User: My target is a PIN family toxin component of a Thiothrix toxin-antitoxin system: MNQEKKRVIFDTNALISAVIKPDSFPSFVFEYAKTHEHLFYSSATLAELRRVVDLPKFETYRRRFGDNREGFFLSYQEQATEANPAFTVTDCRDKDDNKFLALALSVDAEIIVSGDSDLLVLNPYQNIRILTIRQYAQDRGLAD

The starting design is a 63-residue minibinder: NDDEFTLREALKIVSAIMAARLEQRGISPSSPAGIRFVRENARKVASKLTDDEIDRILRRLAQ

Here is the predicted structure of the unmutated complex.
Amino acid sequence: MNQEKKRVIFDTNALISAVIKPDSFPSFVFEYAKTHEHLFYSSATLAELRRVVDLPKFETYRRRFGDNREGFFLSYQEQATEANPAFTVTDCRDKDDNKFLALALSVDAEIIVSGDSDLLVLNPYQNIRILTIRQYAQDRGLAD
Amino acid sequence: NDDEFTLREALKIVSAIMAARLEQRGISPSSPAGIRFVRENARKVASKLTDDEIDRILRRLAQ
């Protein structure tokens, strides 16, 4: 093992991609990140993830691939660190995404992994890189 | 297309995960215990791995 852990945050869209479809590229990349990075979430980001993953539109995936939610949350909360910013920011056009920027600043995150164009357009946010799942994997030497 | 990836990419990712888990446990990947760990745990990460693909992971870890 030759790489230093980075402080990394996954946004809700990236996490949904990882949880709803096992044996997918997002699922493999997130599993890598859980073992090779220092992951963070906040109470607010975890609550949003719970609300979104429970939406009825994902029931088709649960019927086809199994219901992976409980195992995912247990593993994520076990392996990631909870941090709750004492401040807010307003730099993202979608106000619901500002909590990821605030979290990233509060833990000195190096990378936000995102599937959201409103976050991705802000790259780089101060010293924080905002990358898609594939771009993150490329950065870590996992994808071409 | 986020669902498309090569076998080489998949094996690289799963190998990295196995290496990290072995390191956390202080187990050499070339030891009998390391080999057993990979054979028992690789499919928990990527459920459709064949035996040949697991052997490729083991060879990759031995390098």
């Amino acid at each position: 093992m030759n790489q230093e852990k980075k402080r990394v945050i996954f946004d809700t869209n990236a996490l949904i991609s990882a949880v709803i479809k096992p044996d997918s590229f997002p699922s493999f990349v997130f599993e890598y990140a859980k073992t090779h990075e220092h992951l963070f979430y906040s109470s607010a980001t975890l609550a949003e993830l719970r609300r979104v993953v429970d939406l009825p539109k994902f029931e088709t995936y649960r019927r086809r691939f199994g219901d992976n939610r409980e195992g995912f949350f247990l593993s994520y909360q076990e392996q990631a660190t909870e941090a709750n910013p004492a401040f807010t920011v307003t730099d993202c056009r979608d106000k619901d995404d500002n909590k990821f920027l605030a979290l990233a600043l509060s833990v000195d995150a190096e990378i936000i992994v995102s599937g959201d164009s409103d976050l991705l357009v802000l790259n780089p946010y101060q010293n924080i890189r905002i990358l898609t799942i594939r771009q993150y994997a490329q950065d870590r030497g996992l994808a071409d | 297309n986020d669902d498309e990836f090569t076998l080489r990419e998949a094996l690289k990712i799963v190998s990295a995960i196995m290496a990290a888990r072995l390191e956390q446990r202080g187990i050499s990947p070339s030891s009998p215990a390391g080999i057993r760990f990979v054979r028992e745990n690789a499919r928990k990460v990527a459920s459709k791995l064949t035996d040949d693909e697991i052997d490729r992971i083991l060879r990759r870890l031995a390098q």

How does it sit on the target?

Expert: It has no reliable predicted placement. All structures and binding changes here come from computation, not laboratory measurement.

User: What does the binder loop edit Asp2Trp do to the strength of the complex?

Expert: Asp2 has no assignable contacts, and nothing notable is predicted to change. The mutant also lacks a settled pose, so the start remains the parent, the design that takes the next edit.

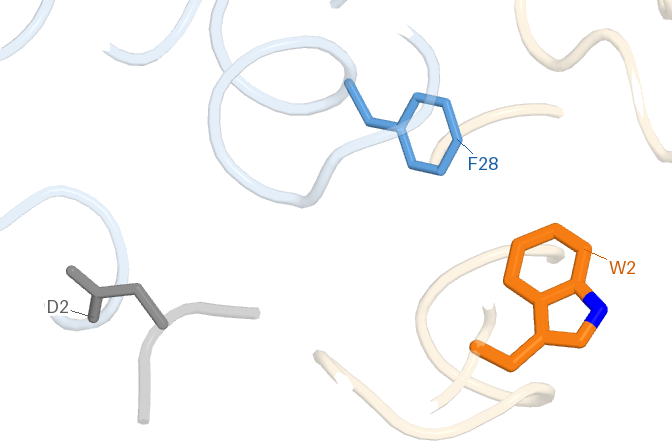
Asp2Trp near target Phe28, with the old binder overlaid on the new pose, the old side chain gray, the new one orange and target residues blue. Each close-up shows one of several predicted models, with close polar atoms joined by dashes; the description keeps to bonds found in a majority of the models.

User: Is the Asp2Gly mutant a better binder than the parent?

Expert: No, they are predicted to be on par. Gly2 grazes target Phe25 and Pro26, and the edit is not kept.

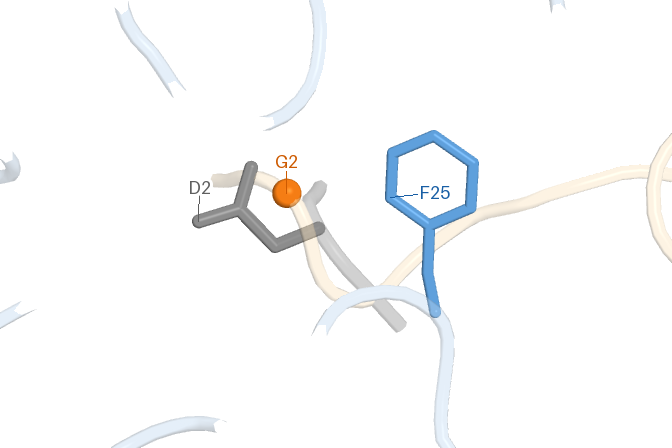
Asp2Gly, shown with target Phe25.

User: Weaker or stronger: the binder with Asp3Glu?

Expert: Loop residue Asp3 has no defined partners, and the prediction is neither. The placement stays uncertain, and the parent stands.

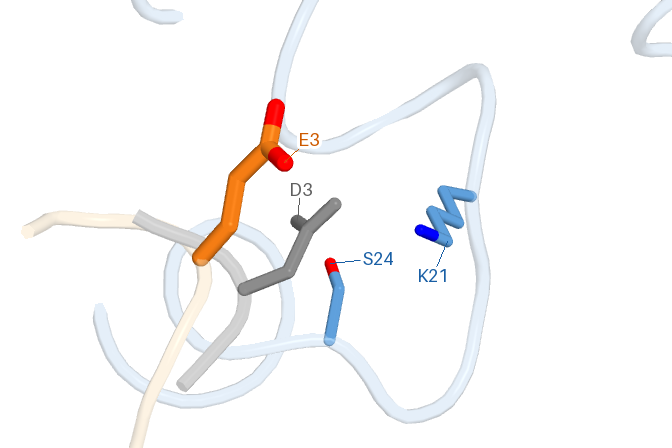
Asp3Glu, shown with target Lys21 and Ser24.

User: Does Arg21Met, in the first helix, improve binding?

Expert: Arg21 has no dependable contacts to compare, but predicted binding rises sharply, and this mutant becomes the parent. Met21 makes no consistent target contact, so the contacts don't explain the gain.

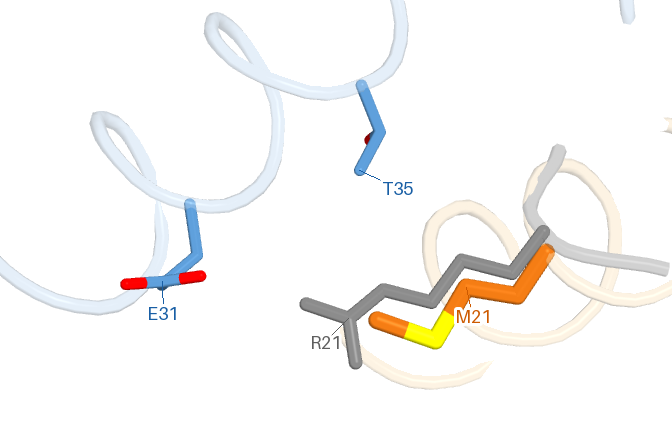
Arg21Met, shown with target Glu31 and Thr35.

User: Is Asp2Leu likely to help or hurt the interaction?

Expert: Asp2 now brushes target Phe25 and Pro26. The edit is predicted to hurt and is dropped. Leu2 finds no steady partner, perhaps leaving a greasy side chain exposed to water.

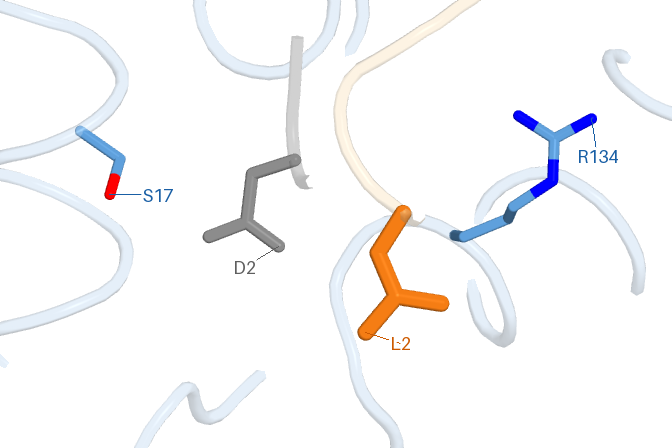
Asp2Leu, shown with target Ser17 and Arg134.

User: What does Val14Ile do to the strength of the complex?

Expert: Val14, in the first helix, has no regular target contact. The edit strengthens the modelled complex and is kept. Ile14 rests against target Phe28, probably because its extra carbon reaches the ring.

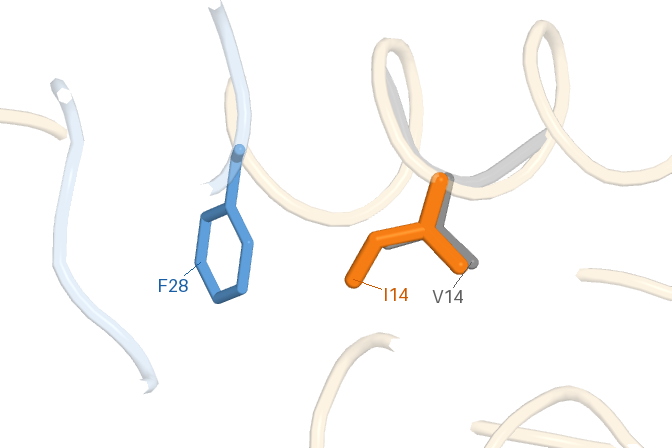
Val14Ile, shown with target Phe28.

User: Is the Lys12Arg mutant a better binder than the parent?

Expert: Lys12, in the same helix, hydrogen-bonds to the backbone of target Gly141 and leans on Leu142. The mutant is predicted to bind better and becomes the parent. Arg12 still lies against target Leu142, hydrogen-bonds to that residue's backbone instead, and adds a salt bridge with Asp144. Its broad charged tip plausibly serves both partners at once. Binder Ile14, meanwhile, loses its contact with target Phe28.

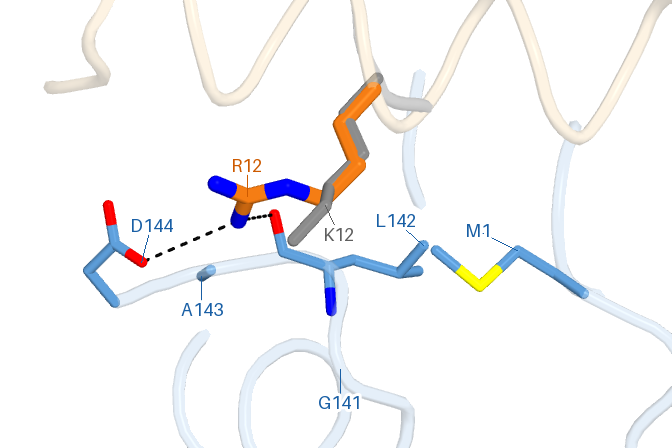
Lys12Arg, shown with target Gly141, Leu142 and Asp144.

User: Weaker or stronger: the binder with Phe5Tyr?

Expert: Loop residue Phe5 nestles against target Ser24, Phe25 and Phe28. The prediction is neither, so it stays. Tyr5 preserves those contacts and hydrogen-bonds to the backbone of target Asp23, which may only repay the cost of taking its hydroxyl out of water.

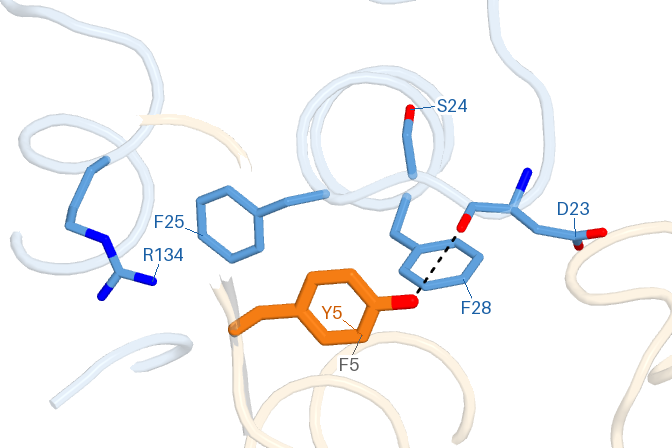
Phe5Tyr, shown with target Asp23, Ser24, Phe25 and Phe28.

User: Does Asp2Val improve binding?

Expert: Asp2 lightly touches target Phe25, Pro26 and Arg134. Predicted binding is far worse with valine, so the parent stands. The mutant has no reliable pose. As with leucine, a hydrophobic side chain may suit this loop poorly, though such faint contacts don't explain so large a loss.

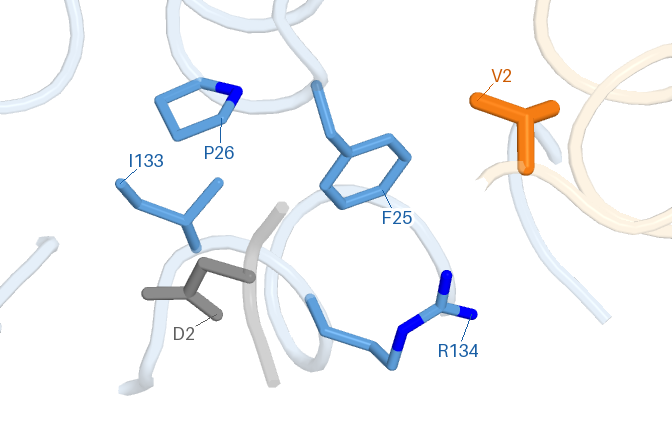
Asp2Val overlaid on the parent's pose, with target Phe25, Pro26, Ile133 and Arg134.

User: Is Ala10Leu likely to help or hurt the interaction?

Expert: Ala10, in the first helix, sits against target Phe28. The edit is predicted to help and is carried forward. Leu10 meets the same ring and probably covers more of it, although binder Phe5 loses its contact with target Ser24.

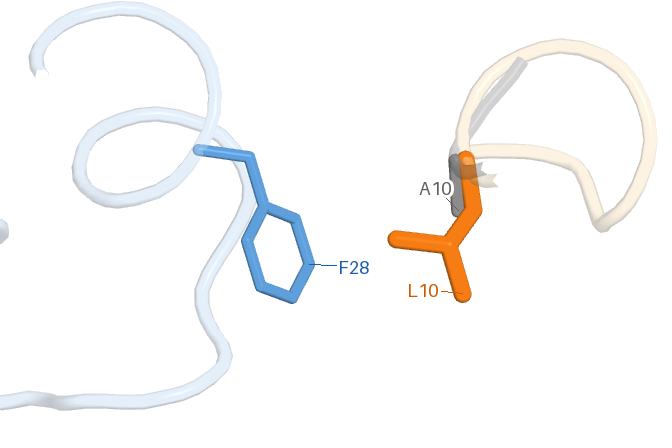
Ala10Leu, shown with target Phe28.

User: What does Lys48Tyr do to the strength of the complex?

Expert: Lys48, in a loop, only skims target Asp23. The edit greatly weakens the modelled complex and is discarded. Tyr48 presses against target Asp23 and Phe28, so added contact is no guarantee of a gain. The ring may crowd this spot, or the positive charge near Asp23 may be missed.

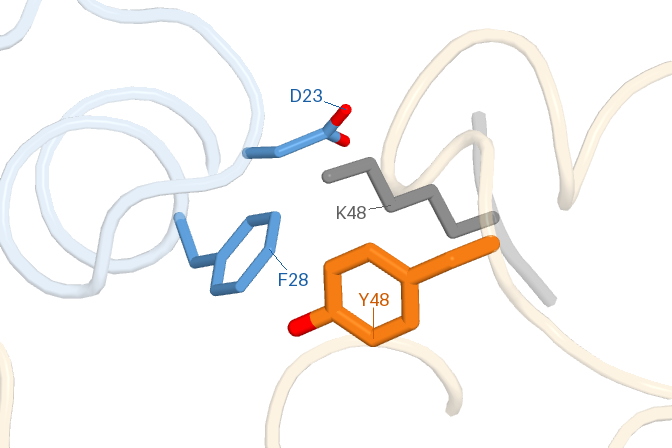
Lys48Tyr, shown with target Asp23 and Phe28.

User: On the current parent, does Asp2Gly give a better binder?

Expert: Asp2 still grazes target Phe25, Pro26 and Arg134. The two designs are predicted to be on par, so the parent stays. Gly2 brushes just Phe25 and Pro26, suggesting that the acidic side chain contributes little.

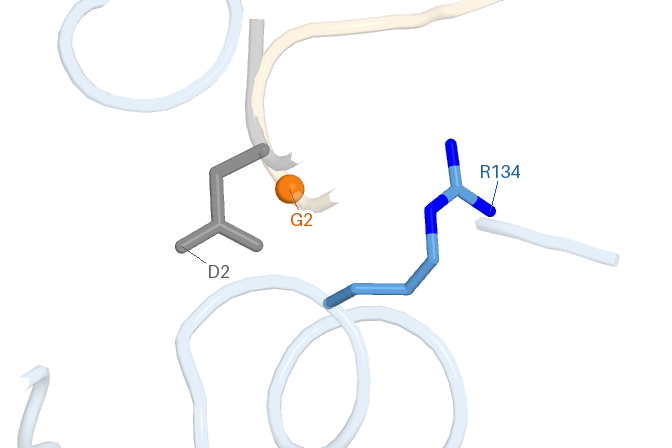
Asp2Gly, shown with target Arg134.

User: Weaker or stronger: the binder with Leu10Val?

Expert: Leu10 lies against target Phe28. The mutant is predicted to be weaker, so leucine stays. Val10 still touches the ring but, like alanine, is probably too short to cover it as well.

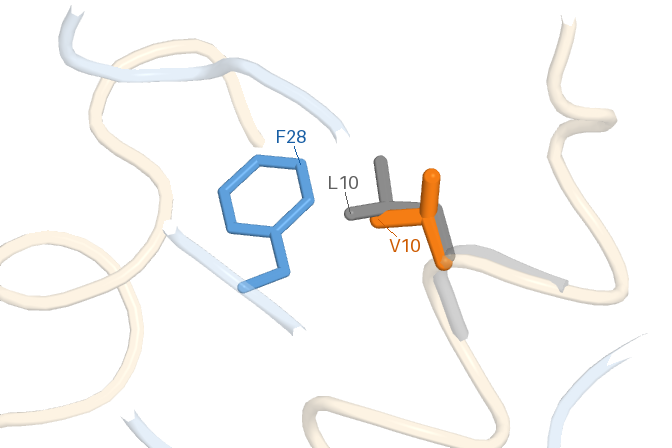
Leu10Val, shown with target Phe28.

User: Does Arg12Ser improve binding?

Expert: Arg12 holds target Leu142 through packing and a backbone hydrogen bond, and pairs with Asp144. Predicted binding falls steeply, so arginine stays. Ser12 scarcely reaches target Gly141 and Leu142, apparently lacking the length and charge that lysine and arginine offer.

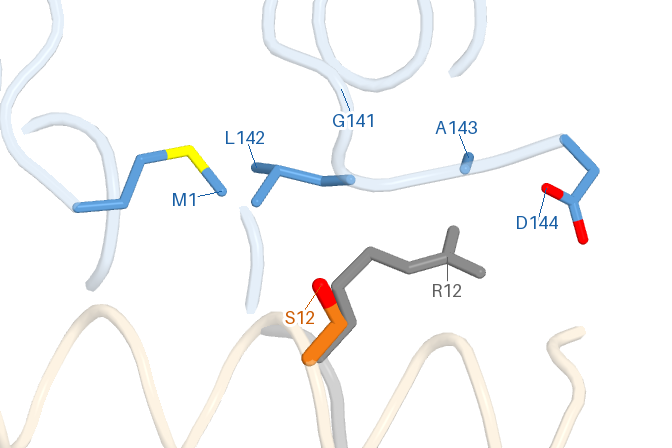
Arg12Ser, shown with target Gly141, Leu142 and Asp144.

User: Is Glu9Phe likely to help or hurt the interaction?

Expert: Glu9, in the first helix, forms a salt bridge with target Arg134, rests on Ala143 and hydrogen-bonds to the backbone of Asp144, despite that residue's like charge. The edit is predicted to hurt badly and is dropped. No dependable pose remains, plausibly because a nonpolar ring cannot replace those polar links.

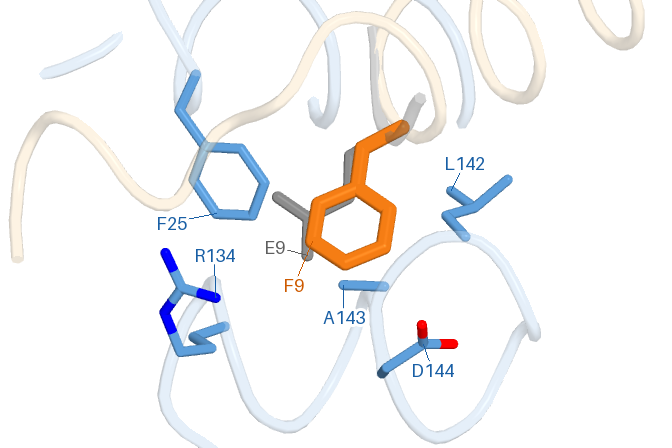
Glu9Phe, shown with target Arg134, Ala143 and Asp144.

User: What does Glu9Asp do to the strength of the complex?

Expert: It replaces the same glutamate linking target Arg134 and Asp144. The modelled complex weakens, so the parent stands. Asp9 still touches target Ala143 and sits near Asp144's negative charge, but makes neither the salt bridge nor the hydrogen bond. Binder Arg12 also loses its bond to the backbone of target Leu142. Charge without reach seems insufficient.

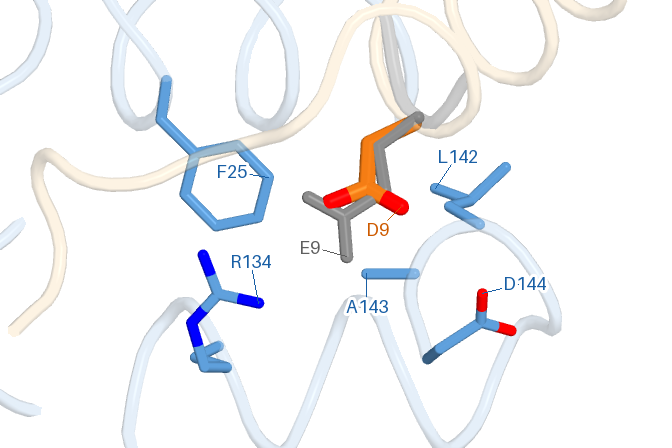
Glu9Asp, shown with target Arg134, Ala143 and Asp144.

User: Is the Glu9Ala mutant a better binder than the parent?

Expert: Against Glu9, with its links to target Arg134, Ala143 and Asp144, it is predicted to be far poorer and is not kept. Ala9 retains only the Ala143 contact, and binder Arg12 again loses its hydrogen bond. Aspartate's milder loss suggests that both charge and length matter.

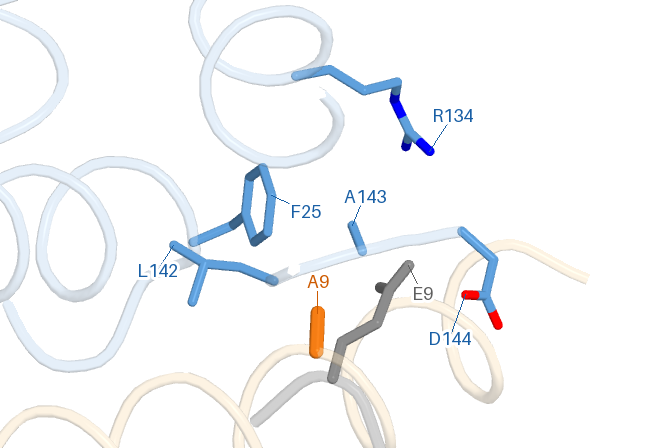
Glu9Ala, shown with target Arg134, Ala143 and Asp144.

User: Which design ranks best overall?

Expert: Ala10Leu/Lys12Arg/Val14Ile/Arg21Met, which has a confidently modelled interface and is predicted to bind far better than the start: NDDEFTLRELLRIISAIMAAMLEQRGISPSSPAGIRFVRENARKVASKLTDDEIDRILRRLAQ

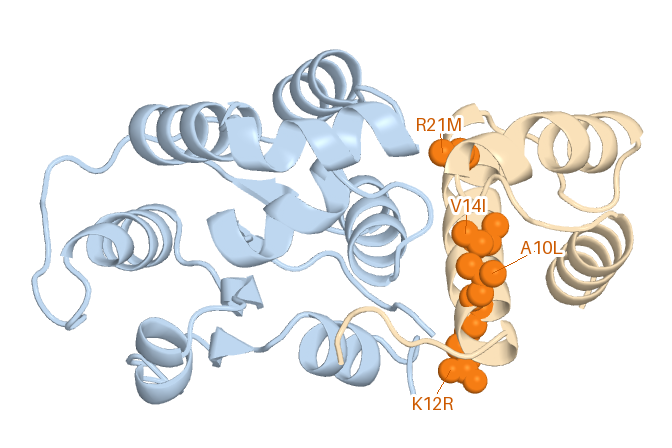
The whole final complex, with the target pale blue, the binder pale orange and side chains that differ from the start as orange spheres.

User: What does this target want from a binder?

Expert: The predictions favor hydrophobic cover for the target helix bearing Phe25, Phe28 and Tyr32. Binder Phe5, Leu10, Ile13 and Ala46 gather around target Phe28, with leucine preferred to smaller residues at position 10. Binder Ala16 and Ile17 meet target Tyr32, while binder Ile17 and Val45 lie against target Glu31.

They also favor long, charged side chains by the target's tail: binder Glu9 for target Arg134 and the Asp144 backbone, and binder Arg12 for target Leu142 and Asp144. Hydrogen bonds from binder Glu4, Ala16 and Ser47 to target Arg134, His36 and Asp23, respectively, complete the interface. The binder's Met21 and Ile14 are favored too, though neither has a steady target contact in the final model.

On the binder, the predictions argue against shortening or neutralizing Glu9 or Arg12, placing leucine or valine at position 2, and replacing Lys48 with tyrosine.